# Reshaping a nanobody against a Cytobacillus phosphoserine phosphatase

The nanobody covers a patch of helix and loop on Cytobacillus phosphoserine phosphatase, where acidic and polar side chains surround two leucines, with an arginine-bearing loop alongside. All structures and outcomes here come from computation, not experiment.

Target sequence: MNDPHQMDVITDQLAKRGQSVCGDSFYYHTTDDYFICVLADGLGSGEYANEASSAVVNTVRENHDLDISTIMDLSNQSLLHKRGAAVGVIKINFHTKELAYCCTGNIRFFFYGDTEKLIYPLPTSGYLSGKRQAFKIHRFDYTNGIKFLMFSDGYPISGIKKLMNKYLPIEATAKLIRAQNMNLIDDATFIIGSLQ

Starting nanobody: DVQLVESGGGLVQPGGSLRLSCAASESIAGVKILAWYRQGPGEQRELVAVIRSSGSTVYADSVKGRFTISRDNAKNMVYLLMSNLRPEDTAVYYCNRQSSEPWGQGTQVTVSS

Structure prediction before any mutation:
């Protein structure tokens, strides 16, 4: 009997002060074959920012079986005539043991994979807007497991190397992030995942 | 690996129709995802249409209602039927298994009066 892959995920999200809806949206999904996660930060705040980030999330929810570049292209198309969004997507293939990451904008992403070194592709400028653009896909192999952190700029997280300690459970990482960020004022989202 | 060879491109007037073909070197019956992409002059390659082995399809918004992707597993063929063509559809069209290297040479479609 094959055991299913165990991807443990903790999320946290807060809307900007004075707003009833968060401008960020996120989604993740695990199948027997892969894990996918998206964080979209809609430009501005309120309902129109949420409309933009939700369009991206809905696109990923409907198309999570497609490759990451196709998902980014469809997400971009969904934003034509909307406010646009900064978007980060990861897809982990359990059979090839590869993490693929793509981002447009200021979504932050950190992970441990195959080495003891923390990997953190730098954020890019810009956002998805419906205009054609190139996507740079980062691909990383892993052997034993993955721990990752993805967050929007509303979470001013410091001390990432200590927080992403390989041996720290993700529950503890989440608690530490919340403790250092007691007075958030902007739309803020983080997602922590661990693959055993 | 399955090799995919595109054909059927050409010059067509706005409003016209064209059918692109993609011949596979091996059986496509077990290939879960097949797709058409295109690259216009000075532009990045973009998705046009996807067909899954289940038969379900996905289309870029710019081509919905005008383009139809299909697959014929018995003939090892993937097709793209393009209707109501516009100058903006001018591009080299590629068939692939989801942005997988290597790409074929593609087939040129030019929509011009």
């Amino acid at each position: 009997m094959n055991d299913p892959h165990q991807m443990d995920v903790i999320t946290d999200q807060l809307a900007k002060r004075g707003q009833s809806v968060c401008g960020d949206s996120f989604y993740y999904h695990t199948t027997d074959d892969y894990f996918i996660c998206v964080l979209a930060d809609g430009l501005g705040s309120g309902e129109y920012a949420n409309e933009a980030s939700s369009a991206v999330v809905n696109t990923v929810r409907e198309n999570h079986d497609l490759d990451i570049s196709t998902i980014m292209d469809l997400s971009n198309q969904s934003l034509l005539h909307k406010r646009g969004a900064a978007v980060g997507v990861i897809k982990i293939n359990f059979h090839t043991k590869e993490l693929a990451y793509c981002c447009t904008g200021n979504i932050r992403f950190f992970f441990y994979g195959d080495t003891e070194k923390l990997i953190y592709p730098l954020p890019t400028s810009g956002y998805l807007s419906g205009k054609r653009q190139a996507f740079k896909i980062h691909r990383f192999d892993y052997t034993n497991g993955i721990k990752f952190l993805m967050f929007s700029d509303g979470y001013p997280i410091s001390g990432i190397k200590k927080l992403m300690n390989k041996y720290l459970p993700i529950e503890a990482t989440a608690k530490l992030i919340r403790a250092q960020n007691m007075n958030l004022i902007d739309d803020a989202t983080f997602i922590i995942g661990s693959l055993q | 690996d399955v090799q995919l060879v595109e054909s059927g491109g050409g010059l067509v007037q706005p409003g016209g129709s064209l059918r692109l073909s993609c011949a596979a070197s091996e059986s496509i019956a077990g290939v879960k995802i097949l797709a058409w992409y295109r690259q216009g002059p000075g532009e990045q390659r973009e998705l046009v249409a996807v067909i899954r082995s289940s038969g379900s399809t996905v289309y870029a918004d710019s081509v919905k209602g005008r383009f139809t992707i299909s697959r014929d597993n018995a003939k090892n063929m993937v097709y793209l039927l393009m209707s109501n063509l516009r100058p903006e559809d001018t591009a080299v069209y590629y068939c692939n298994r989801q942005s997988s290297e290597p790409w074929g040479q593609g087939t040129q479609v030019t929509v011009s009066s």

Residues are numbered sequentially along each chain, not by an antibody scheme. Each step makes replacements in the parent sequence, the best binder so far.

## R52Y/V58Y

Problem: What do two tyrosines in CDR2 do?

Solution: R52Y/V58Y ranks far worse, with no reliable placement on the target. In the parent, R52 forms a salt bridge with target D65 and V58 touches target L74. Lost charge or added bulk could be responsible.

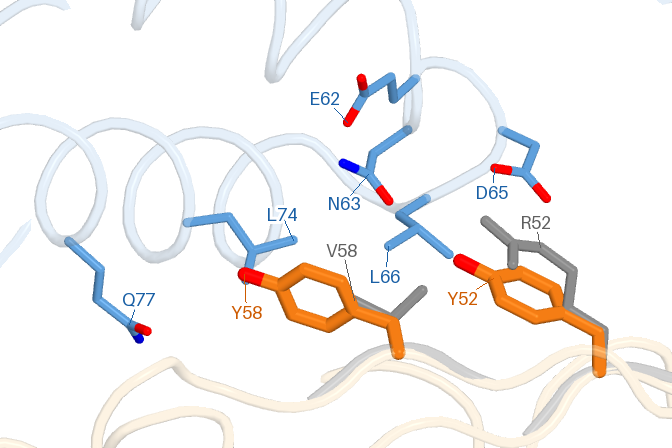
R52Y/V58Y overlaid on the parent pose near target D65 and L74, with old side chains gray, new ones orange and target residues blue. The close-ups each come from a single predicted structure, whose polar contacts are dashed; a bond that most other predictions lack is treated as absent in the text.

## R52Y/Q98T

Problem: How does tyrosine 52 fare alongside threonine in CDR3?

Solution: R52Y/Q98T is expected to hurt greatly, leaving the pose uncertain. Tyrosine again cannot supply the charge for target D65, and threonine may be too short to copy Q98's hydrogen bond to the target's D67 backbone.

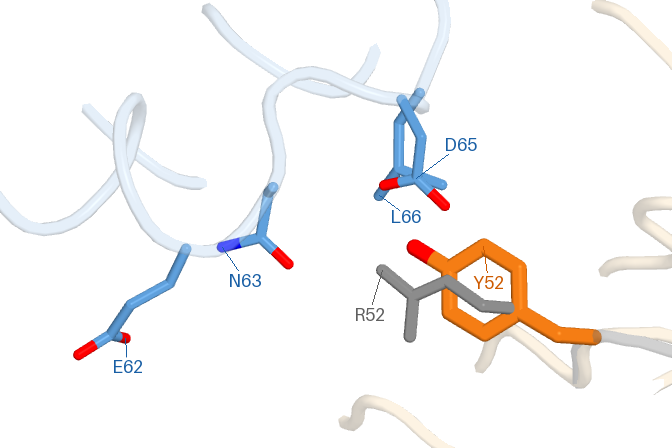
R52Y overlaid on the parent pose near target N63, D65 and L66.

## I33L/S99N

Problem: What follows from leucine in CDR1 and asparagine in CDR3?

Solution: I33L/S99N leaves the ranking about level. L33 keeps the contact with target L66 and adds D65, while N99 hydrogen-bonds to target S69, which serine only grazed. Binder L47 and Q98 lose hydrogen bonds, perhaps cancelling the gains. The parent stays.

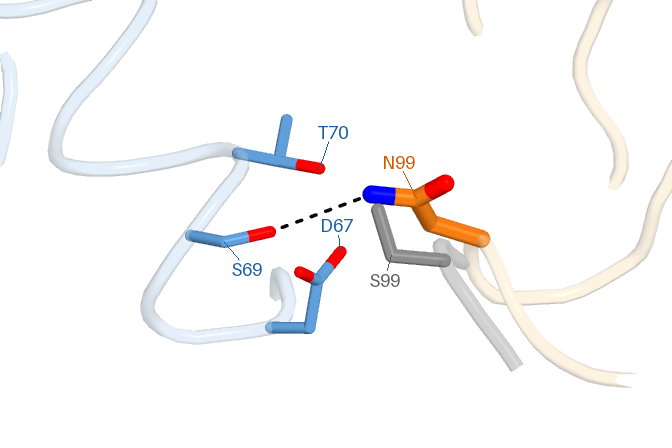
S99N beside target D67, S69 and T70.

## I33R/R52H/S99N

Problem: What if arginine enters CDR1 and leaves CDR2, with asparagine at 99?

Solution: I33R/R52H/S99N ranks much worse and yields no dependable pose. N99 was tolerated before, so suspicion falls on the charge placed against target L66 and on the short, mostly neutral histidine facing D65.

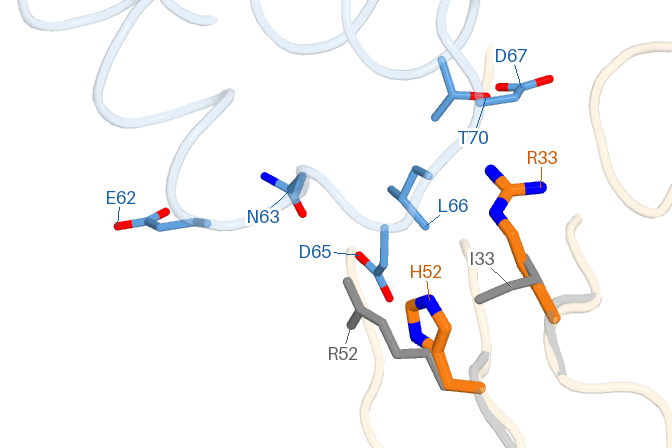
R52H/I33R overlaid on the parent pose near target D65 and L66.

## I33V/Y59F/S99Y

Problem: How do valine at 33, phenylalanine at 59 and tyrosine at 99 combine?

Solution: I33V/Y59F/S99Y is expected to enhance affinity and becomes the parent sequence. V33 still meets target L66, and position 59 has no lasting contact either way. Y99 lies against target S69 and D73 and hydrogen-bonds to D73. That longer reach is a plausible cause, though it is not isolated.

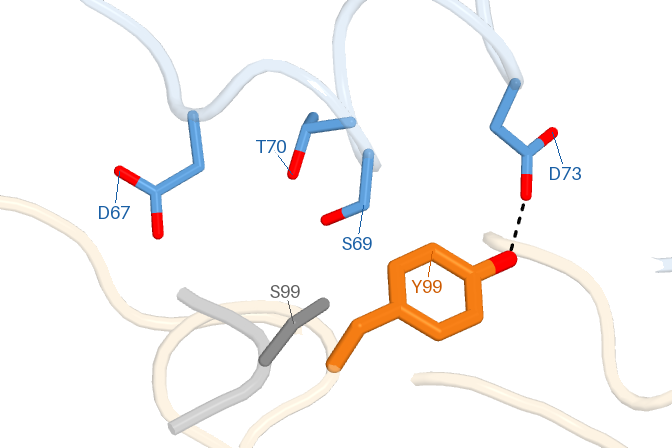
S99Y beside target S69, T70 and D73.

## R52K/Y99L

Problem: What happens with lysine at 52 and leucine at 99?

Solution: A far worse ranking follows R52K/Y99L, with no trustworthy pose. Lysine keeps the charge but lacks the branched tip with which R52 can engage both N63 and D65 of the target. Leucine cannot hydrogen-bond to target D73.

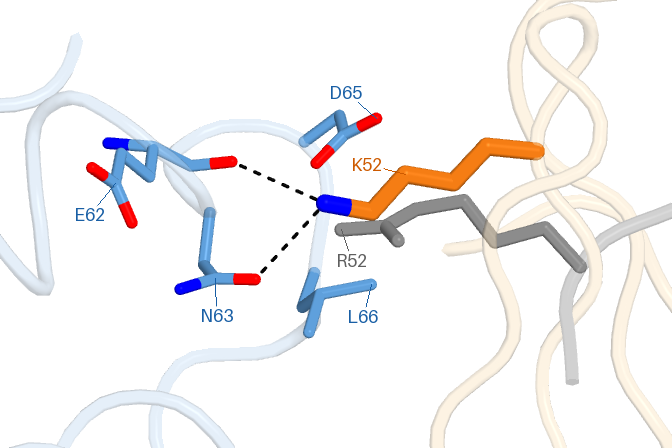
R52K beside target N63, D65 and L66.

## V33I/R52K/Y99F

Problem: How does lysine 52 do with isoleucine at 33 and phenylalanine at 99?

Solution: V33I/R52K/Y99F is expected to hurt badly, and its placement is unresolved. I33 was present at the start, so the likelier causes are losing R52 or the tyrosine hydroxyl suited to target D73.

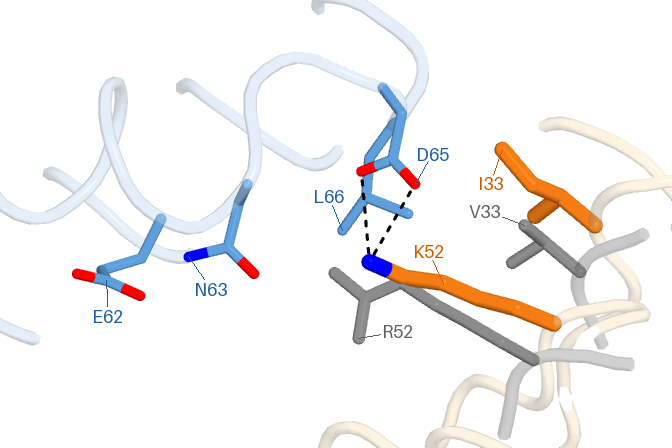
R52K/V33I beside target N63, D65 and L66.

## V33L/Y99G

Problem: What comes of leucine in CDR1 with glycine in CDR3?

Solution: V33L/Y99G ranks far below the parent, without a credible pose. L33 was accepted earlier, which points toward glycine: it removes the side chain meeting target S69 and D73 and may loosen the loop.

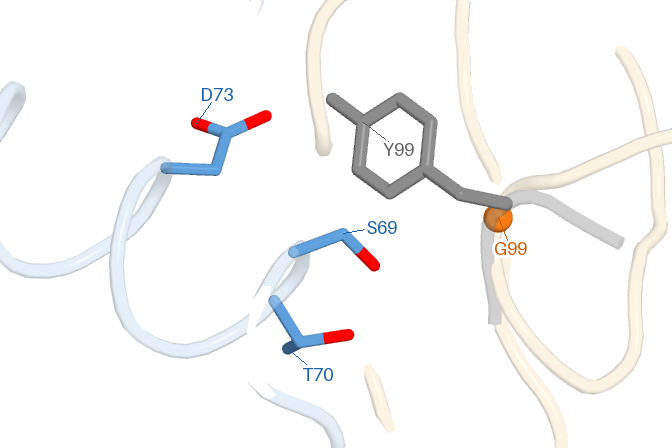
Y99G overlaid on the parent pose near target S69, T70 and D73.

## V31I/V58T

Problem: What do isoleucine in CDR1 and threonine in CDR2 bring?

Solution: V31I/V58T ranks better and is carried forward. Position 31 makes no steady contact before or after. Threonine, shaped like valine, keeps the contact with target L74 and adds a hydrogen bond to N63. Binder Y37 also gains one to target T70.

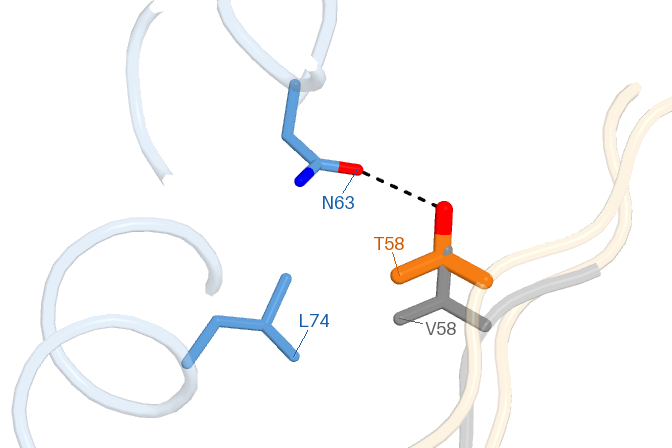
V58T beside target N63 and L74.

## V50I/T58E/Y99P

Problem: How do isoleucine and glutamate in CDR2 work with proline in CDR3?

Solution: V50I/T58E/Y99P is expected to reduce affinity sharply, and no clear pose emerges. Glutamate brings charge toward target L74, proline cannot donate a hydrogen bond to D73, and isoleucine adds bulk near L66. Any could contribute.

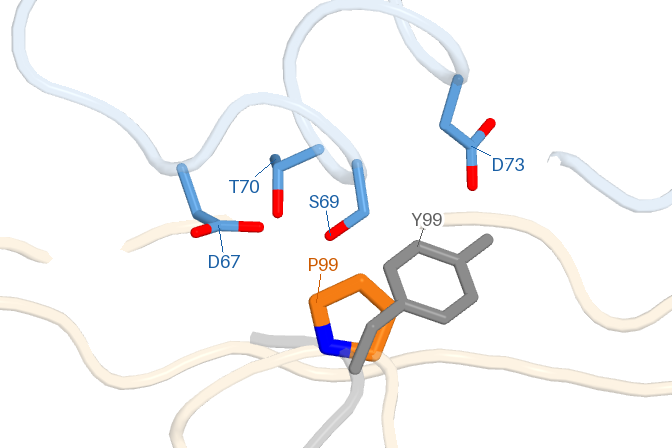
Y99P overlaid on the parent pose near target S69, T70 and D73.

## T58V/Y99S

Problem: What if positions 58 and 99 return to their starting residues?

Solution: T58V/Y99S ranks worse. V58 still touches target L74 but loses the bond to N63. S99 only brushes target S69, giving up T70 and D73, apparently for lack of reach.

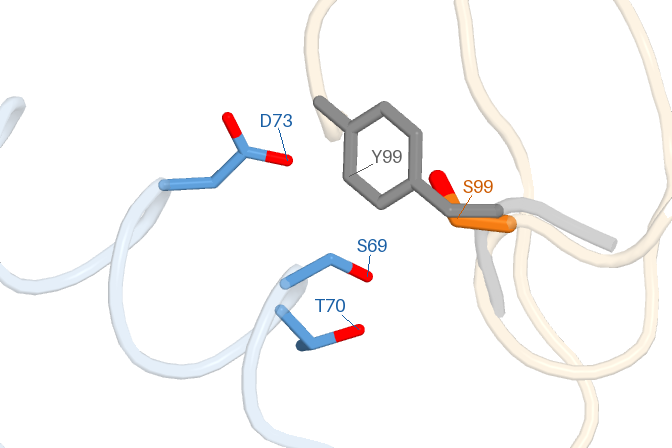
Y99S beside target S69, T70 and D73.

## V50I/F59Y

Problem: What does an extra carbon at 50 do with tyrosine restored at 59?

Solution: V50I/F59Y is expected to hurt. I50 touches target L66 as valine did, and position 59 loses a faint contact with L74. Binder Y37 and L47 lose contacts with target T70, and L47 one with D73, suggesting a small shift in fit.

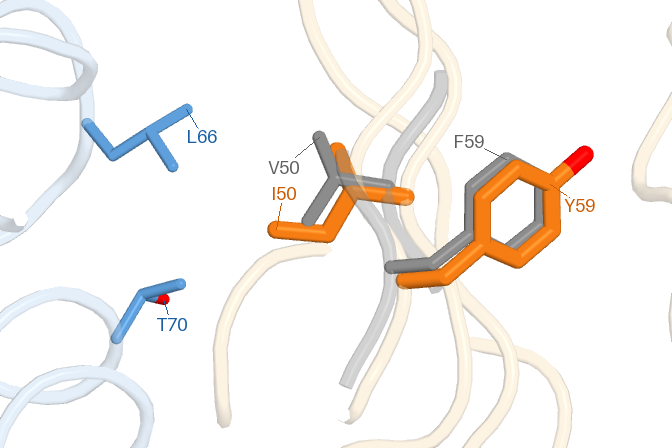
V50I/F59Y with target L66 and T70.

## R52Y/T58Q/Q98H

Problem: How do tyrosine at 52, glutamine at 58 and histidine at 98 fare together?

Solution: R52Y/T58Q/Q98H ranks much worse, with no convincing placement. All three parent residues hydrogen-bond to the target: R52 and T58 to N63, and Q98 to T70 and the D67 backbone. The blame cannot be divided.

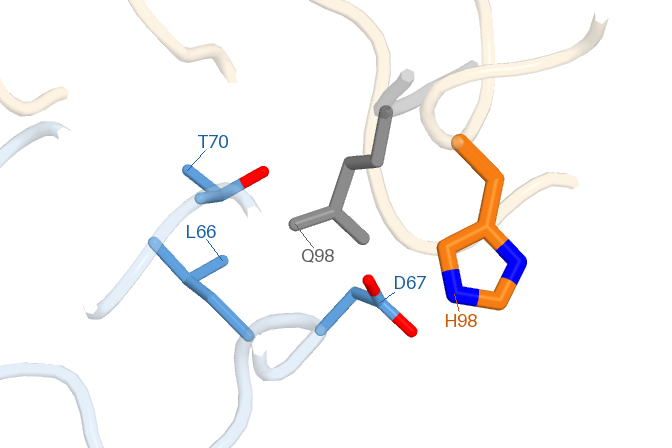
Q98H overlaid on the parent pose near target L66, D67 and T70.

## T58I/Y99R

Problem: What results from isoleucine at 58 and arginine at 99?

Solution: T58I/Y99R is expected to help and becomes the parent sequence. I58 gives up the bond to target N63 but stays against L74, a natural hydrophobic partner. R99 keeps touching target S69 and turns the D73 hydrogen bond into a salt bridge, which may outweigh the lost contacts.

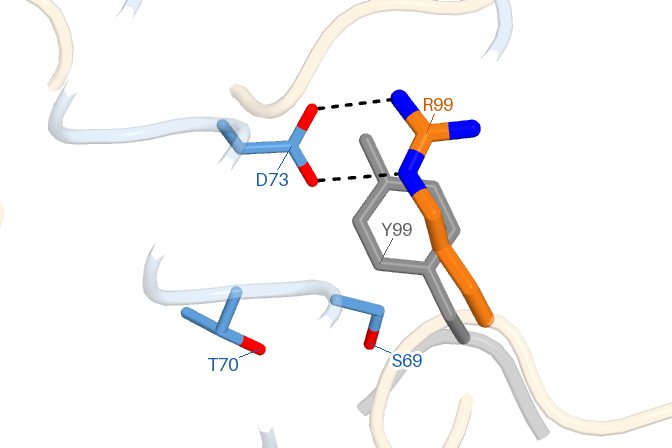
Y99R beside target S69, T70 and D73.

## V50P/R52F/Q98Y

Problem: What is the effect of rings at 50, 52 and 98?

Solution: V50P/R52F/Q98Y falls far behind in the ranking and has no settled pose. Phenylalanine cannot pair with target D65, tyrosine may disrupt Q98's bonds around D67 and T70, and proline may distort the binder's strand.

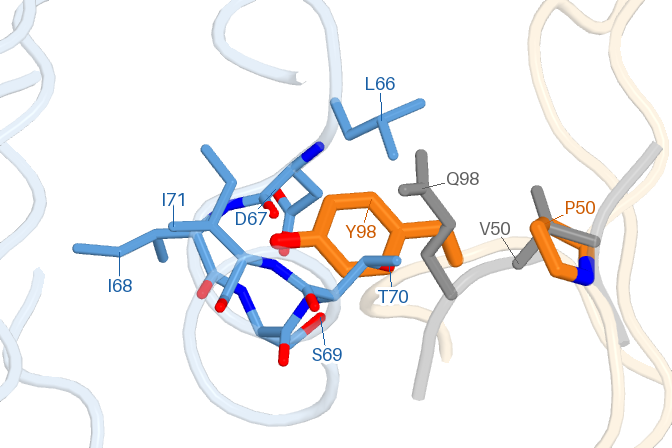
Q98Y/V50P overlaid on the parent pose near target L66, D67, S69 and T70.

## V50D/R99E

Problem: How do acidic residues at 50 and 99 behave?

Solution: V50D/R99E is expected to reduce affinity greatly, with the pose left in doubt. E99 probably repels target D73, which arginine attracted. D50 adds further negative charge near this acidic patch, where valine only skimmed target T70.

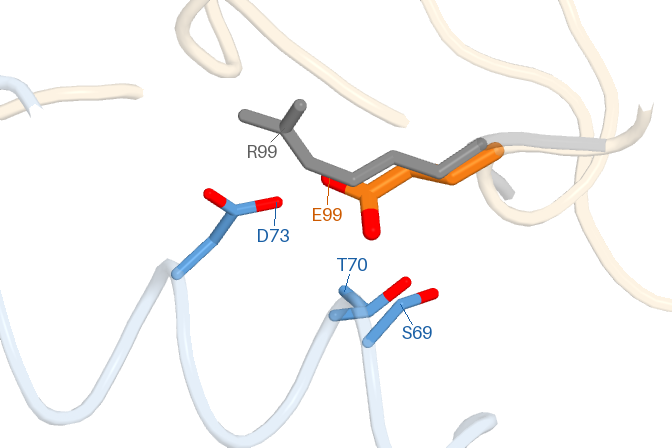
R99E overlaid on the parent pose near target S69, T70 and D73.

## V33I/V50L

Problem: What do larger hydrophobic residues at 33 and 50 do?

Solution: V33I/V50L ranks far worse. Both touch target L66, I33 adds D65, and binder R99 gains a salt bridge with target D67, while binder E43 and Q44 lose packing against target R132. These contacts do not explain so large a drop.

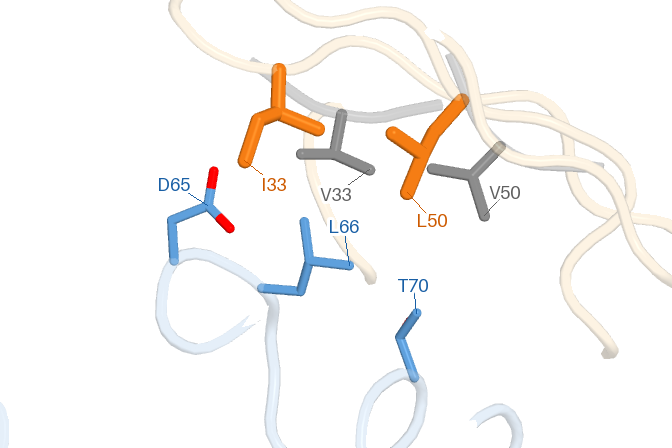
V33I/V50L beside target D65, L66 and T70.

## What this target wants

The best design comes from the T58I/Y99R step. It carries V31I/I33V/V58I/Y59F/S99R relative to the start, ranks far better, and has a confidently predicted interface.

Final nanobody: DVQLVESGGGLVQPGGSLRLSCAASESIAGIKVLAWYRQGPGEQRELVAVIRSSGSTIFADSVKGRFTISRDNAKNMVYLLMSNLRPEDTAVYYCNRQRSEPWGQGTQVTVSS

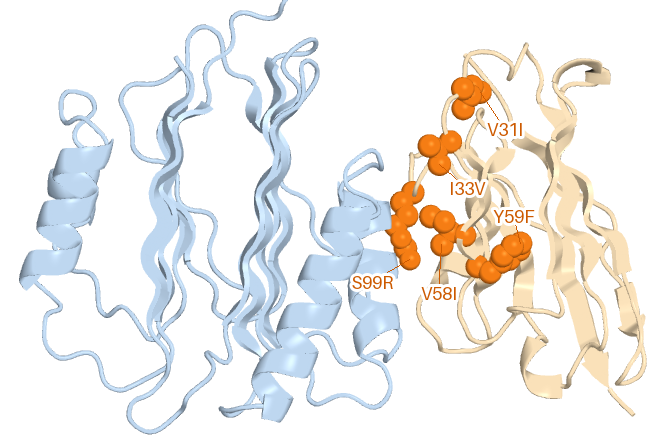
The final complex, target pale blue and binder pale orange, with side chains that differ from the start as orange spheres.

The predictions favor arginine at binder position 52, facing target N63 and D65, and a long hydrogen-bond donor at 99, arginine or tyrosine, reaching target D73. They also favor keeping Q98, which bonds to target D67, S69 and T70.

The target's leucines suit compact branched partners: binder V33 for L66, and isoleucine or threonine at 58 for L74. The framework matters too, with binder L47 against target D73 and L74, and binder E43 and E46 forming salt bridges with target R132.

The predictions argue against replacing R52, Q98 or V50, putting large or charged residues at 58, and making 99 acidic or nonpolar. Because every step combines replacements, these preferences remain inferences.